# Tuning a nanobody against a YlxR domain protein

The starting design is a 118-residue nanobody that meets its target, a YlxR domain-containing protein from Bacillota, with all three CDR loops.

Target: MENKSGQGKEKRIPERQCLGCNRHRPKREMLRVVRGPDGSISLDFTGKKSGRGAYVCPERKCLQKARKSRRIENNLGCSIPEQVYDEMESELQAYEDRGTGNERAE

Starting nanobody: EVQLVESGGGLVQPGGSLRLSCTASGMTSRILVMGWYRQAPGNQRELAATISFNAITDYADSVKGRFTISRDKNTVYLQMNSLKPEDTAVYYCHLVRLRGGGTTKDYWGQGTQVTVSS

In silico complex, binder last:
Amino acid sequence: MENKSGQGKEKRIPERQCLGCNRHRPKREMLRVVRGPDGSISLDFTGKKSGRGAYVCPERKCLQKARKSRRIENNLGCSIPEQVYDEMESELQAYEDRGTGNERAE
Amino acid sequence: EVQLVESGGGLVQPGGSLRLSCTASGMTSRILVMGWYRQAPGNQRELAATISFNAITDYADSVKGRFTISRDKNTVYLQMNSLKPEDTAVYYCHLVRLRGGGTTKDYWGQGTQVTVSS
Repeated sequence: MENKSGQGKEKRIPERQCLGCNRHRPKREMLRVVRGPDGSISLDFTGKKSGRGAYVCPERKCLQKARKSRRIENNLGCSIPEQVYDEMESELQAYEDRGTGNERAE
Repeated sequence: EVQLVESGGGLVQPGGSLRLSCTASGMTSRILVMGWYRQAPGNQRELAATISFNAITDYADSVKGRFTISRDKNTVYLQMNSLKPEDTAVYYCHLVRLRGGGTTKDYWGQGTQVTVSS
């Protein structure tokens, strides 16, 4: 039975919790950490990688918090070697630097 | 801060096309989402289209297949094809920026009128 409003109320965007800062925000604003079919762990900057995803804000600080708490591993059901975390943090830092261009600080 | 400047609105016949653009200036680092919301007289502001930092797009059901959002650096575009009278609204550019520690700030343009007149 349809709601009395009759309008398409399904305009809400699904939210995910950042495993670093614990804030909830729309999934499209979050960066996925993906466990691929082969068990590899990587960042998904395109939104197109296959596999189970855990979510963090796309900033290095949130990835670092999630790393310290092991919440990514708990969420994905696997261990993540320290070298893989180091590579992800470096990749995210480079993405942050490239994505901002040469903007002056606020 | 961030300032948003929209252009491209106007009067168009049903079935016609318009292209909106919105350019962000100021502190435009760490943009999470840019997009367009619209508001017809007497209605709530509603999502029309968004594009995220990783190029994931989202559209209201009422515009899917007719509107296309795209982004080039600090400019977002909305190509609106097959326009209908119900698309008549003020279209607002929207930008969500990450401020650190997971906090965000929203910015809105002043709006551009789109009128589809039969």

The structures and binding outcomes here all come from computation, and none is measured. Numbering runs sequentially along each chain, without an antibody scheme.

The nanobody's CDR2 gathers around the target's Arg28 and sets Phe53 against a neighbouring patch. CDR1 and CDR3 converge on the target's Pro58 and Glu59. Each design changes nanobody residues in the incumbent, meaning the best design so far, and is compared with it.

## Leucine in place of Phe53, glutamine in place of Asn54

Phe53 rests against the target's Glu29, Met30, Leu31, Pro58 and Tyr95, and its backbone hydrogen-bonds to Tyr95. Asn54 lies on the target's Phe45.

Computed binding goes down sharply, with no reliable placement of the nanobody. Leucine may be too small to span the ring's patch, though glutamine could contribute too.

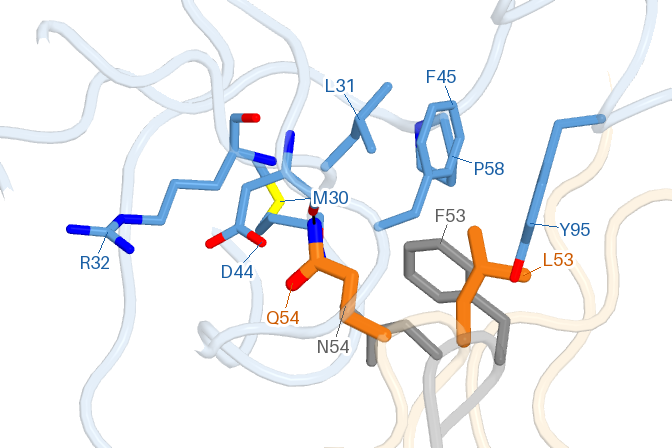
Leu53 and Gln54 near the target's Phe45, Pro58 and Tyr95, with old side chains gray, new ones orange and target residues blue. Throughout, dashed lines are the polar contacts of just the one model drawn; the text goes by what most predictions agree on, which may be fewer bonds.

## Proline in place of Leu98, valine in place of Gly102

Leu98 covers the target's Pro58 and Glu59, while the Gly102 backbone hydrogen-bonds to the target's Arg25 and Glu59.

This design is predicted to bind far worse, and its docking is uncertain. Both replacements restrict the backbone, which could keep CDR3 from taking its bound shape.

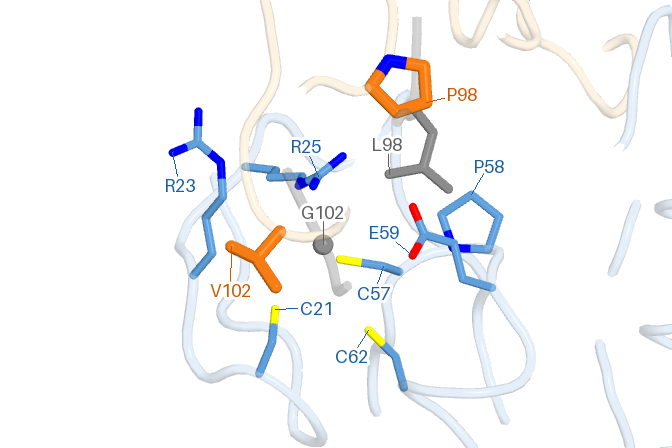
Pro98 and Val102 with the target's Arg25, Pro58 and Glu59.

## Asparagine in place of Gly100, arginine in place of Gly102

Gly100 only grazes the target's Glu59, whereas Gly102 bonds to it and to Arg25.

A large drop in computed binding follows, without a dependable complex. Glycine reaches backbone angles that strain other residues, so losing two may distort the loop.

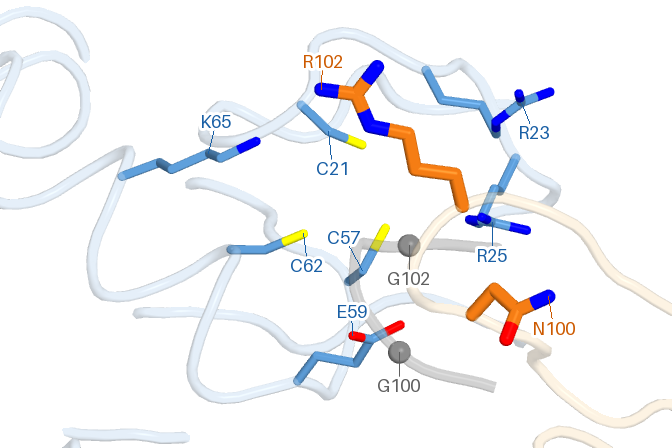
Asn100 and Arg102 near the target's Arg23, Arg25 and Glu59.

## Valine in place of Phe53, isoleucine in place of Leu98

Both original side chains lean on the target's Pro58, with Phe53 also reaching Met30, Leu31 and Tyr95.

The pair is predicted to bind much worse and finds no convincing position. Both sites stay hydrophobic, so size and shape probably matter: valine is short, and isoleucine branches closer to the backbone than leucine.

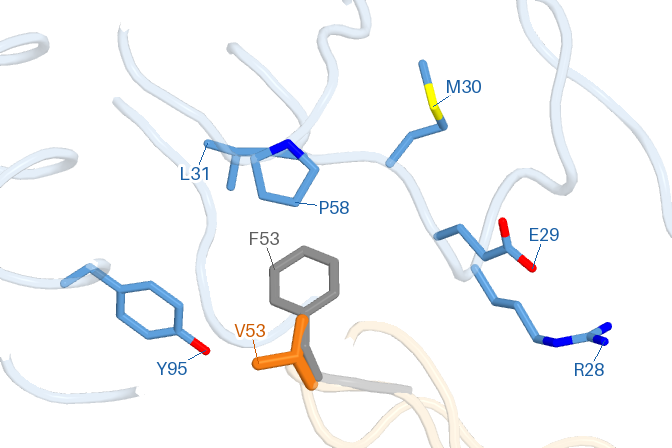
Val53 laid onto the earlier design's pose, near the target's Met30, Leu31 and Tyr95.

## Glycine in place of Ser52, serine in place of Thr104

Ser52 sits against the target's Arg28 and hydrogen-bonds to its backbone. Thr104 brushes the target's Arg25.

Computed binding goes down, and the arrangement becomes uncertain. Losing the hydroxyl at 52 is the likelier cause, since Thr104 makes so little contact.

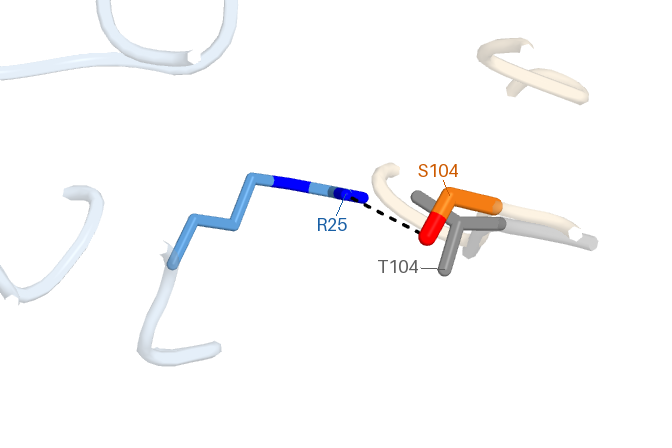
Ser104 beside the target's Arg25.

## Arginine in place of Tyr59, arginine in place of Leu98

The nanobody's Tyr59 has no lasting target contact, while Leu98 lies over the target's Pro58 and Glu59.

The prediction is for far worse binding, with no trustworthy pose. Arginine might look like a partner for that glutamate, but it probably covers the proline less well than leucine.

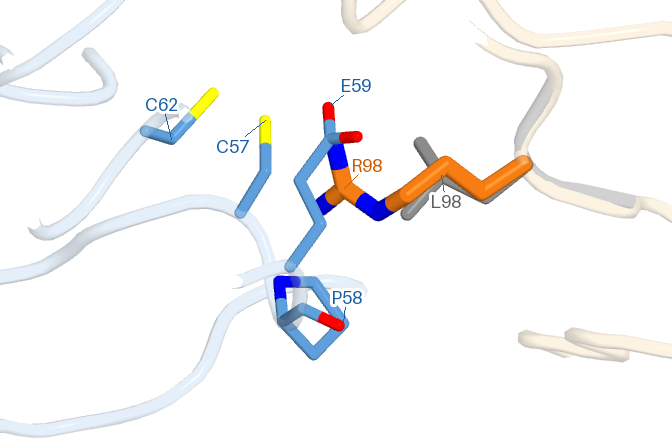
Arg98 overlaid on the earlier design's pose, by the target's Pro58 and Glu59.

## Leucine in place of Thr28, glutamate in place of Gly102

Thr28 makes no consistent contact with the target. Gly102 supplies backbone bonds to the target's Arg25 and Glu59.

Computed binding falls steeply, and no clear docking emerges. Repulsion from the target's Glu59 is possible, but designs with valine or arginine here also fare badly, which points toward the loss of glycine itself.

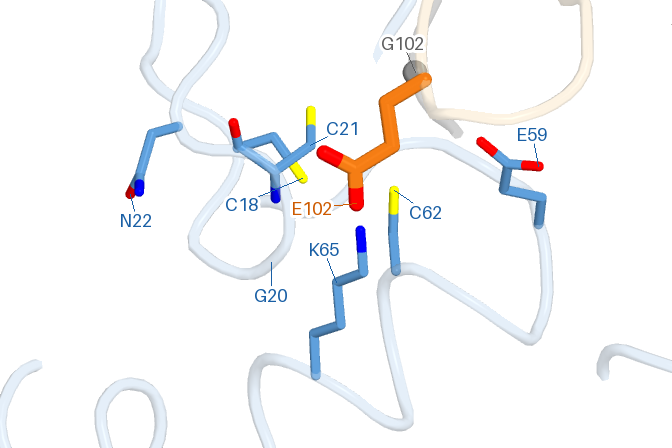
Glu102 placed on the earlier design's pose, near the target's Cys21, Glu59 and Lys65.

## Glycine in place of Arg30, alanine in place of Gly102

Both original residues hold the target's Glu59, Arg30 by a salt bridge and Gly102 through its backbone.

This combination is predicted to bind far worse, its placement unresolved. The salt bridge is necessarily gone, so we cannot tell whether alanine alone would be tolerated.

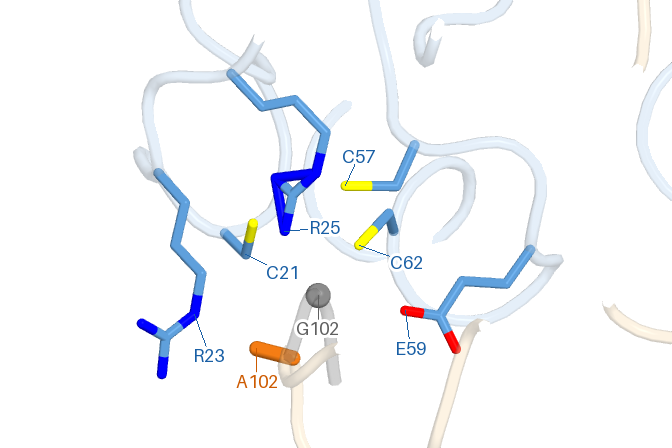
Ala102 superimposed on the earlier design's pose, with the target's Arg25 and Glu59.

## Arginine in place of Met27, histidine in place of Thr28

Neither of these CDR1 residues touches the target consistently.

Computed binding stays about the same, so the starting design remains the incumbent. Arg27 skims the target's Ala105 and Glu106, and His28 its Gly101. Such glancing contacts with the target's C-terminal tail apparently add little.

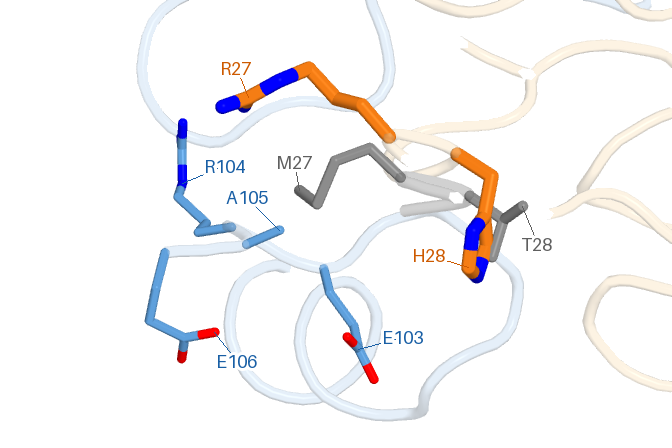
Arg27 and His28 near target residues Glu103 to Glu106.

## Leucine in place of Phe53, glycine in place of Asn54

Phe53 fills the patch around the target's Met30, Leu31 and Tyr95, and Asn54 meets its Phe45.

Predicted binding is much worse, with no settled complex. Leu53 has now fared badly with two different neighbours, strengthening the suspicion that the ring matters.

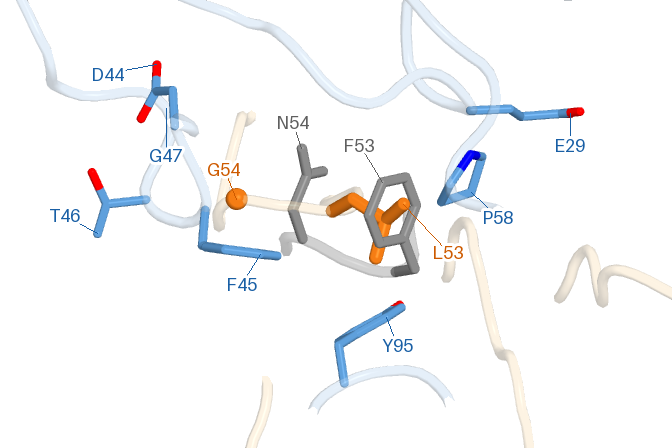
Leu53 and Gly54 near the target's Phe45, Pro58 and Tyr95.

## Phenylalanine in place of Leu32, arginine in place of Leu98

These leucines share the target's Pro58, with Leu32 also touching its Glu29 and Leu98 its Glu59.

Computed binding goes down a long way, and the docking is unreliable. A bulkier ring and a charged chain may disrupt a snug fit around the proline.

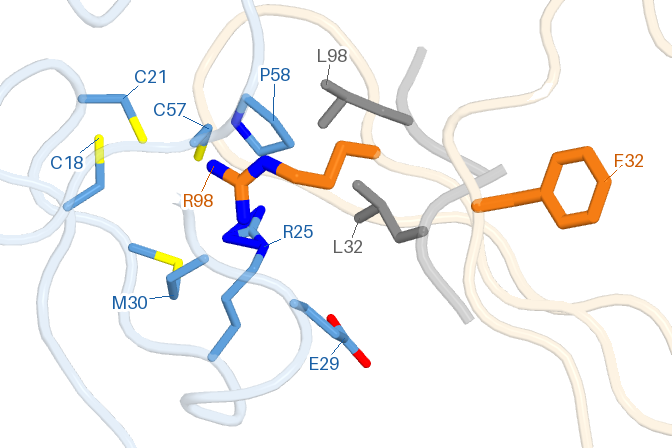
Phe32 and Arg98 laid onto the earlier design's pose, around the target's Glu29 and Pro58.

## Threonine in place of Asp58, asparagine in place of Arg97

Asp58 forms a salt bridge with the target's Arg28, while Arg97 has no regular target partner.

The design is predicted to bind worse and lacks a credible pose. Neutral threonine cannot replace the charge pair, which is the simplest explanation, although Arg97 could support CDR3 indirectly.

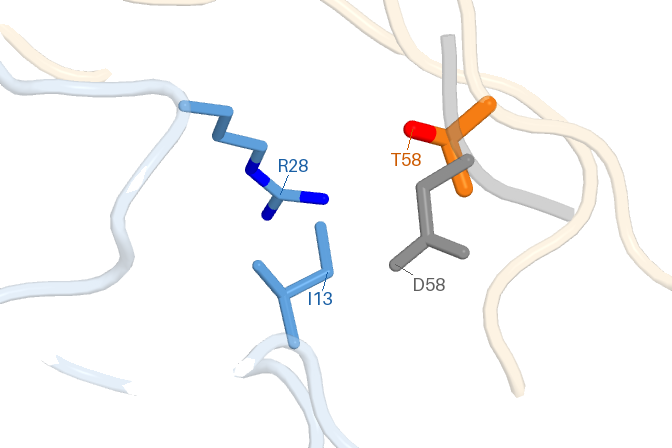
Thr58 with the target's Ile13 and Arg28.

## Leucine in place of Ser52, threonine in place of Asn54

Ser52 hydrogen-bonds to the backbone of the target's Arg28, and Asn54 contacts the target's Phe45.

Computed binding drops heavily, leaving the nanobody's position in doubt. Leucine, like glycine earlier, offers no side-chain hydrogen bond at 52, which may account for the loss.

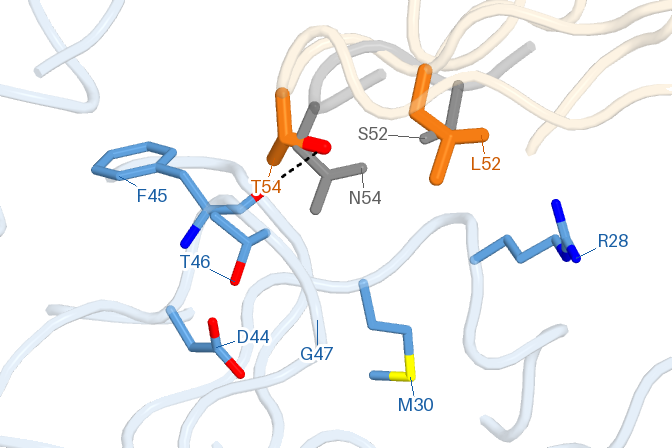
Leu52 and Thr54 near the target's Arg28 and Phe45.

## Asparagine in place of Ser29, leucine in place of Asn54

Ser29 lightly touches the target's Thr100 and Glu103, while Asn54 rests on its Phe45.

This design is predicted to bind better and becomes the incumbent. Leu54 keeps the Phe45 contact, and Asn29 grazes the target's Glu96 and Gly99. A nonpolar side chain plausibly suits the aromatic ring, but neither change is tested alone.

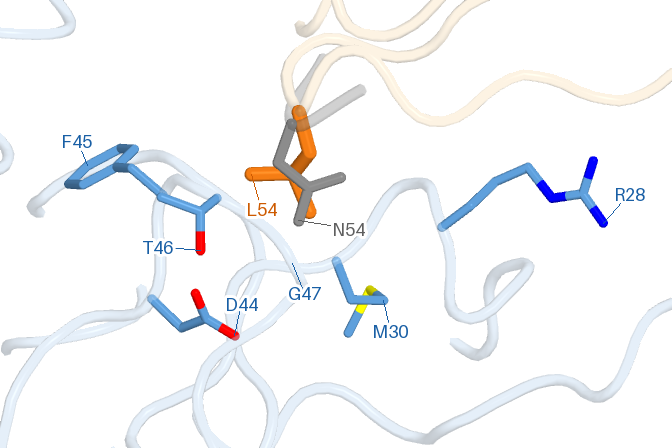
Leu54 among the target's Met30, Phe45 and Gly47.

## Threonine in place of Leu54, serine in place of Gly101

Leu54 lies against the target's Phe45, and the nanobody's Gly101 makes a backbone hydrogen bond to the target's Glu59.

Computed binding goes up, and both changes carry forward. Thr54 still meets Phe45 and adds a backbone-to-backbone bond with the target's Gly47. Ser101 loses the Glu59 bond and only brushes the target's Arg23 and Lys61.

The pose also shifts. The nanobody's Thr28 and Ile31 gain hydrogen bonds to the target's Thr100 and Tyr95 respectively, while Val33 leaves the target's Glu29 and Gly102 loses its Glu59 bond. The gain may come from this overall reseating. Since threonine is acceptable at 54 here, Leu52 looks the likelier culprit in their earlier pairing.

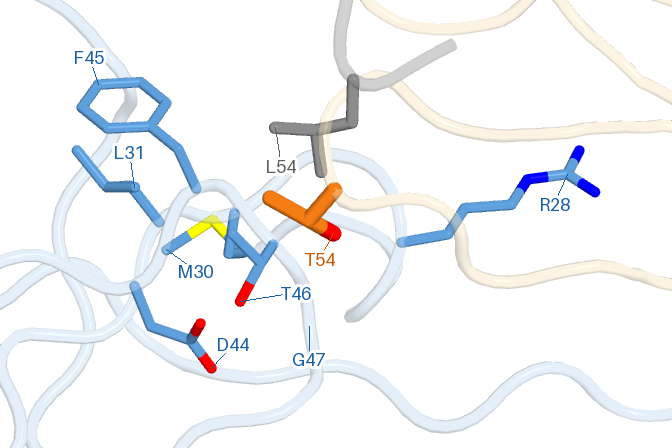
Thr54 beside the target's Phe45, Thr46 and Gly47.

## Phenylalanine in place of Leu32, glutamate in place of Leu98

Leu32 touches the target's Glu29 and Pro58, and Leu98 its Pro58 and Glu59.

Modelled binding is far worse than the incumbent's, with no dependable docking. Designs with either charge at 98 now fare poorly, suggesting that leucine's nonpolar fit is what counts, though Phe32 may share the blame.

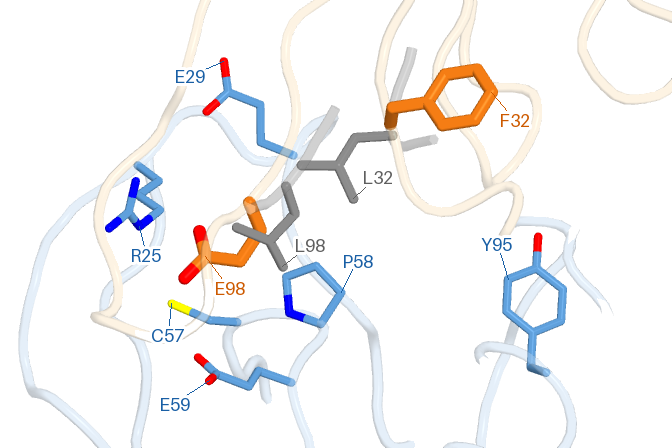
Phe32 and Glu98 near the target's Glu29, Pro58 and Glu59.

## Asparagine in place of Ser52, leucine in place of Thr103

In the incumbent, Ser52 touches the target's Arg28 but no longer hydrogen-bonds to it. Thr103 makes only slight contact with the target's Arg23.

The pair is predicted to bind better, making this the new incumbent. Asn52 restores the bond to the Arg28 backbone, perhaps through its longer reach. Leu103 settles against Arg23, whose long aliphatic stem can suit a hydrophobic partner. Either could drive the gain.

The nanobody shifts again, giving up the recent Thr28 and Ile31 bonds. Its Ile56 and Val96 now contact the target's Gly47 and Glu29 respectively, and its Ser101 backbone bonds to the target's Glu59.

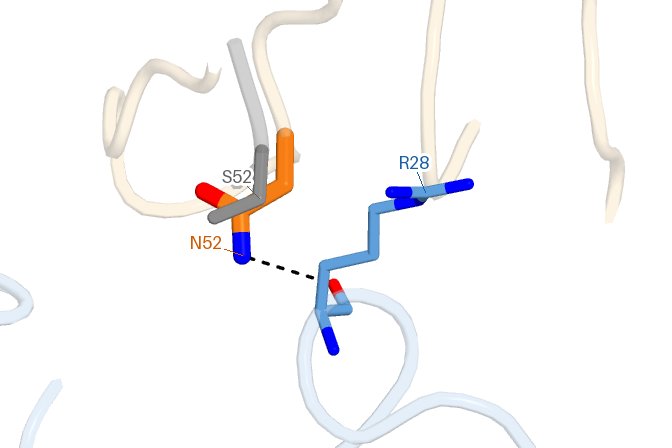
Asn52 next to the target's Arg28.

## Lysine in place of Arg30, aspartate in place of Leu32

Arg30 now forms salt bridges with the target's Glu59 and Glu96, while Leu32 lies on its Glu29 and Pro58.

Computed binding goes down markedly, and no reliable complex forms. Lysine keeps the charge but may not bridge both glutamates, and aspartate puts an acid where nonpolar packing was, close to the target's Glu29.

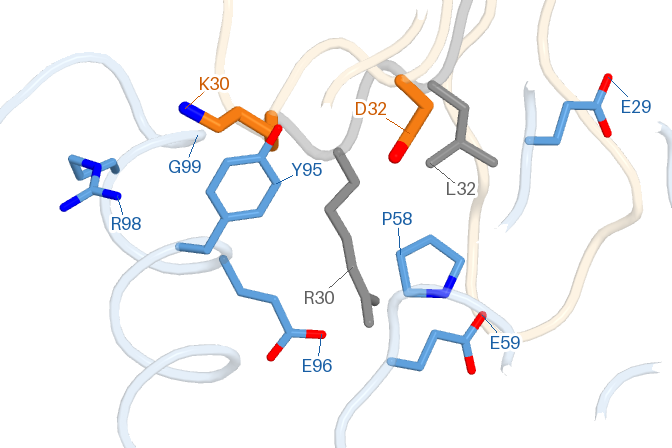
Lys30 and Asp32 near the target's Glu29, Glu59 and Glu96.

## Tyrosine in place of Val33, leucine in place of Gly102

Val33 rests on the target's Arg28, and the Gly102 backbone bonds to the target's Arg25 and Glu59.

This design is predicted to bind far worse. Tyr33 hydrogen-bonds to the target's Arg28 and lies against it and Glu29. Leu102 trades the glycine's bonds for packing on the target's Cys21 and Arg23, plus a backbone bond to Arg23.

In the shifted pose, the Thr28 side-chain bond and the Ile31 bond return, but the nanobody's Thr50, Val96 and Ser101 lose contacts with the target's Arg28, Glu29 and Arg23 respectively. The contacts alone don't explain so large a loss, though it matches every other design lacking Gly102.

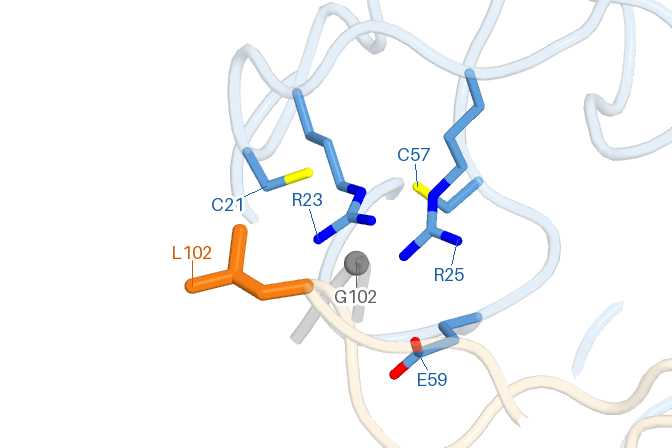
Leu102 among the target's Cys21, Arg23, Arg25 and Glu59.

## The best design and what the target favors

The best design is the one that introduces Asn52 and Leu103, and it also carries Asn29, Thr54 and Ser101. It is predicted to bind far better than the start, with a confidently modelled interface.

Final nanobody: EVQLVESGGGLVQPGGSLRLSCTASGMTNRILVMGWYRQAPGNQRELAATINFTAITDYADSVKGRFTISRDKNTVYLQMNSLKPEDTAVYYCHLVRLRGSGLTKDYWGQGTQVTVSS

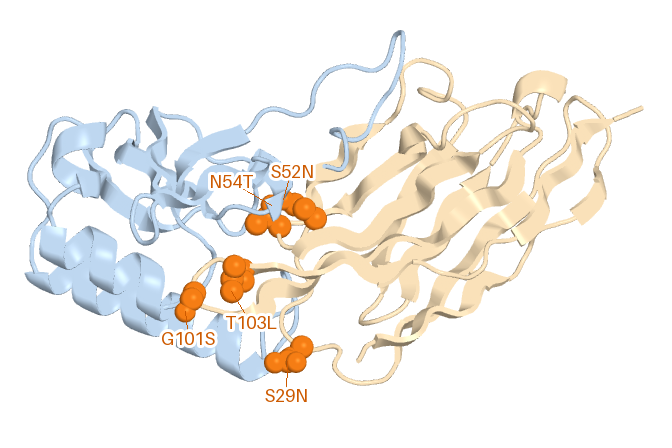
The final complex, with the target pale blue, the nanobody pale orange and side chains that differ from the start as orange spheres.

Because changes come in pairs, preferences at single positions are inferences. Around the target's Arg28, the predictions favor a small hydrogen-bonding side chain at nanobody position 52 and an acid at 58. They favor Phe53 for the patch formed by the target's Met30, Leu31, Phe45 and Tyr95, with leucine or threonine at 54 against Phe45.

The target's Pro58 appears to want the nanobody's Leu32 and Leu98, and its Glu59 and Glu96 pair with the nanobody's Arg30. In CDR3, the predictions favor keeping Gly102, whose backbone meets the target's Arg25 and Glu59, and they accommodate leucine at 103 against the target's Arg23.

They argue against shrinking Phe53, putting charge or a different shape at 32 or 98, removing the salt bridges, or giving position 102 a side chain. The computed gains come from modest changes beside those anchors.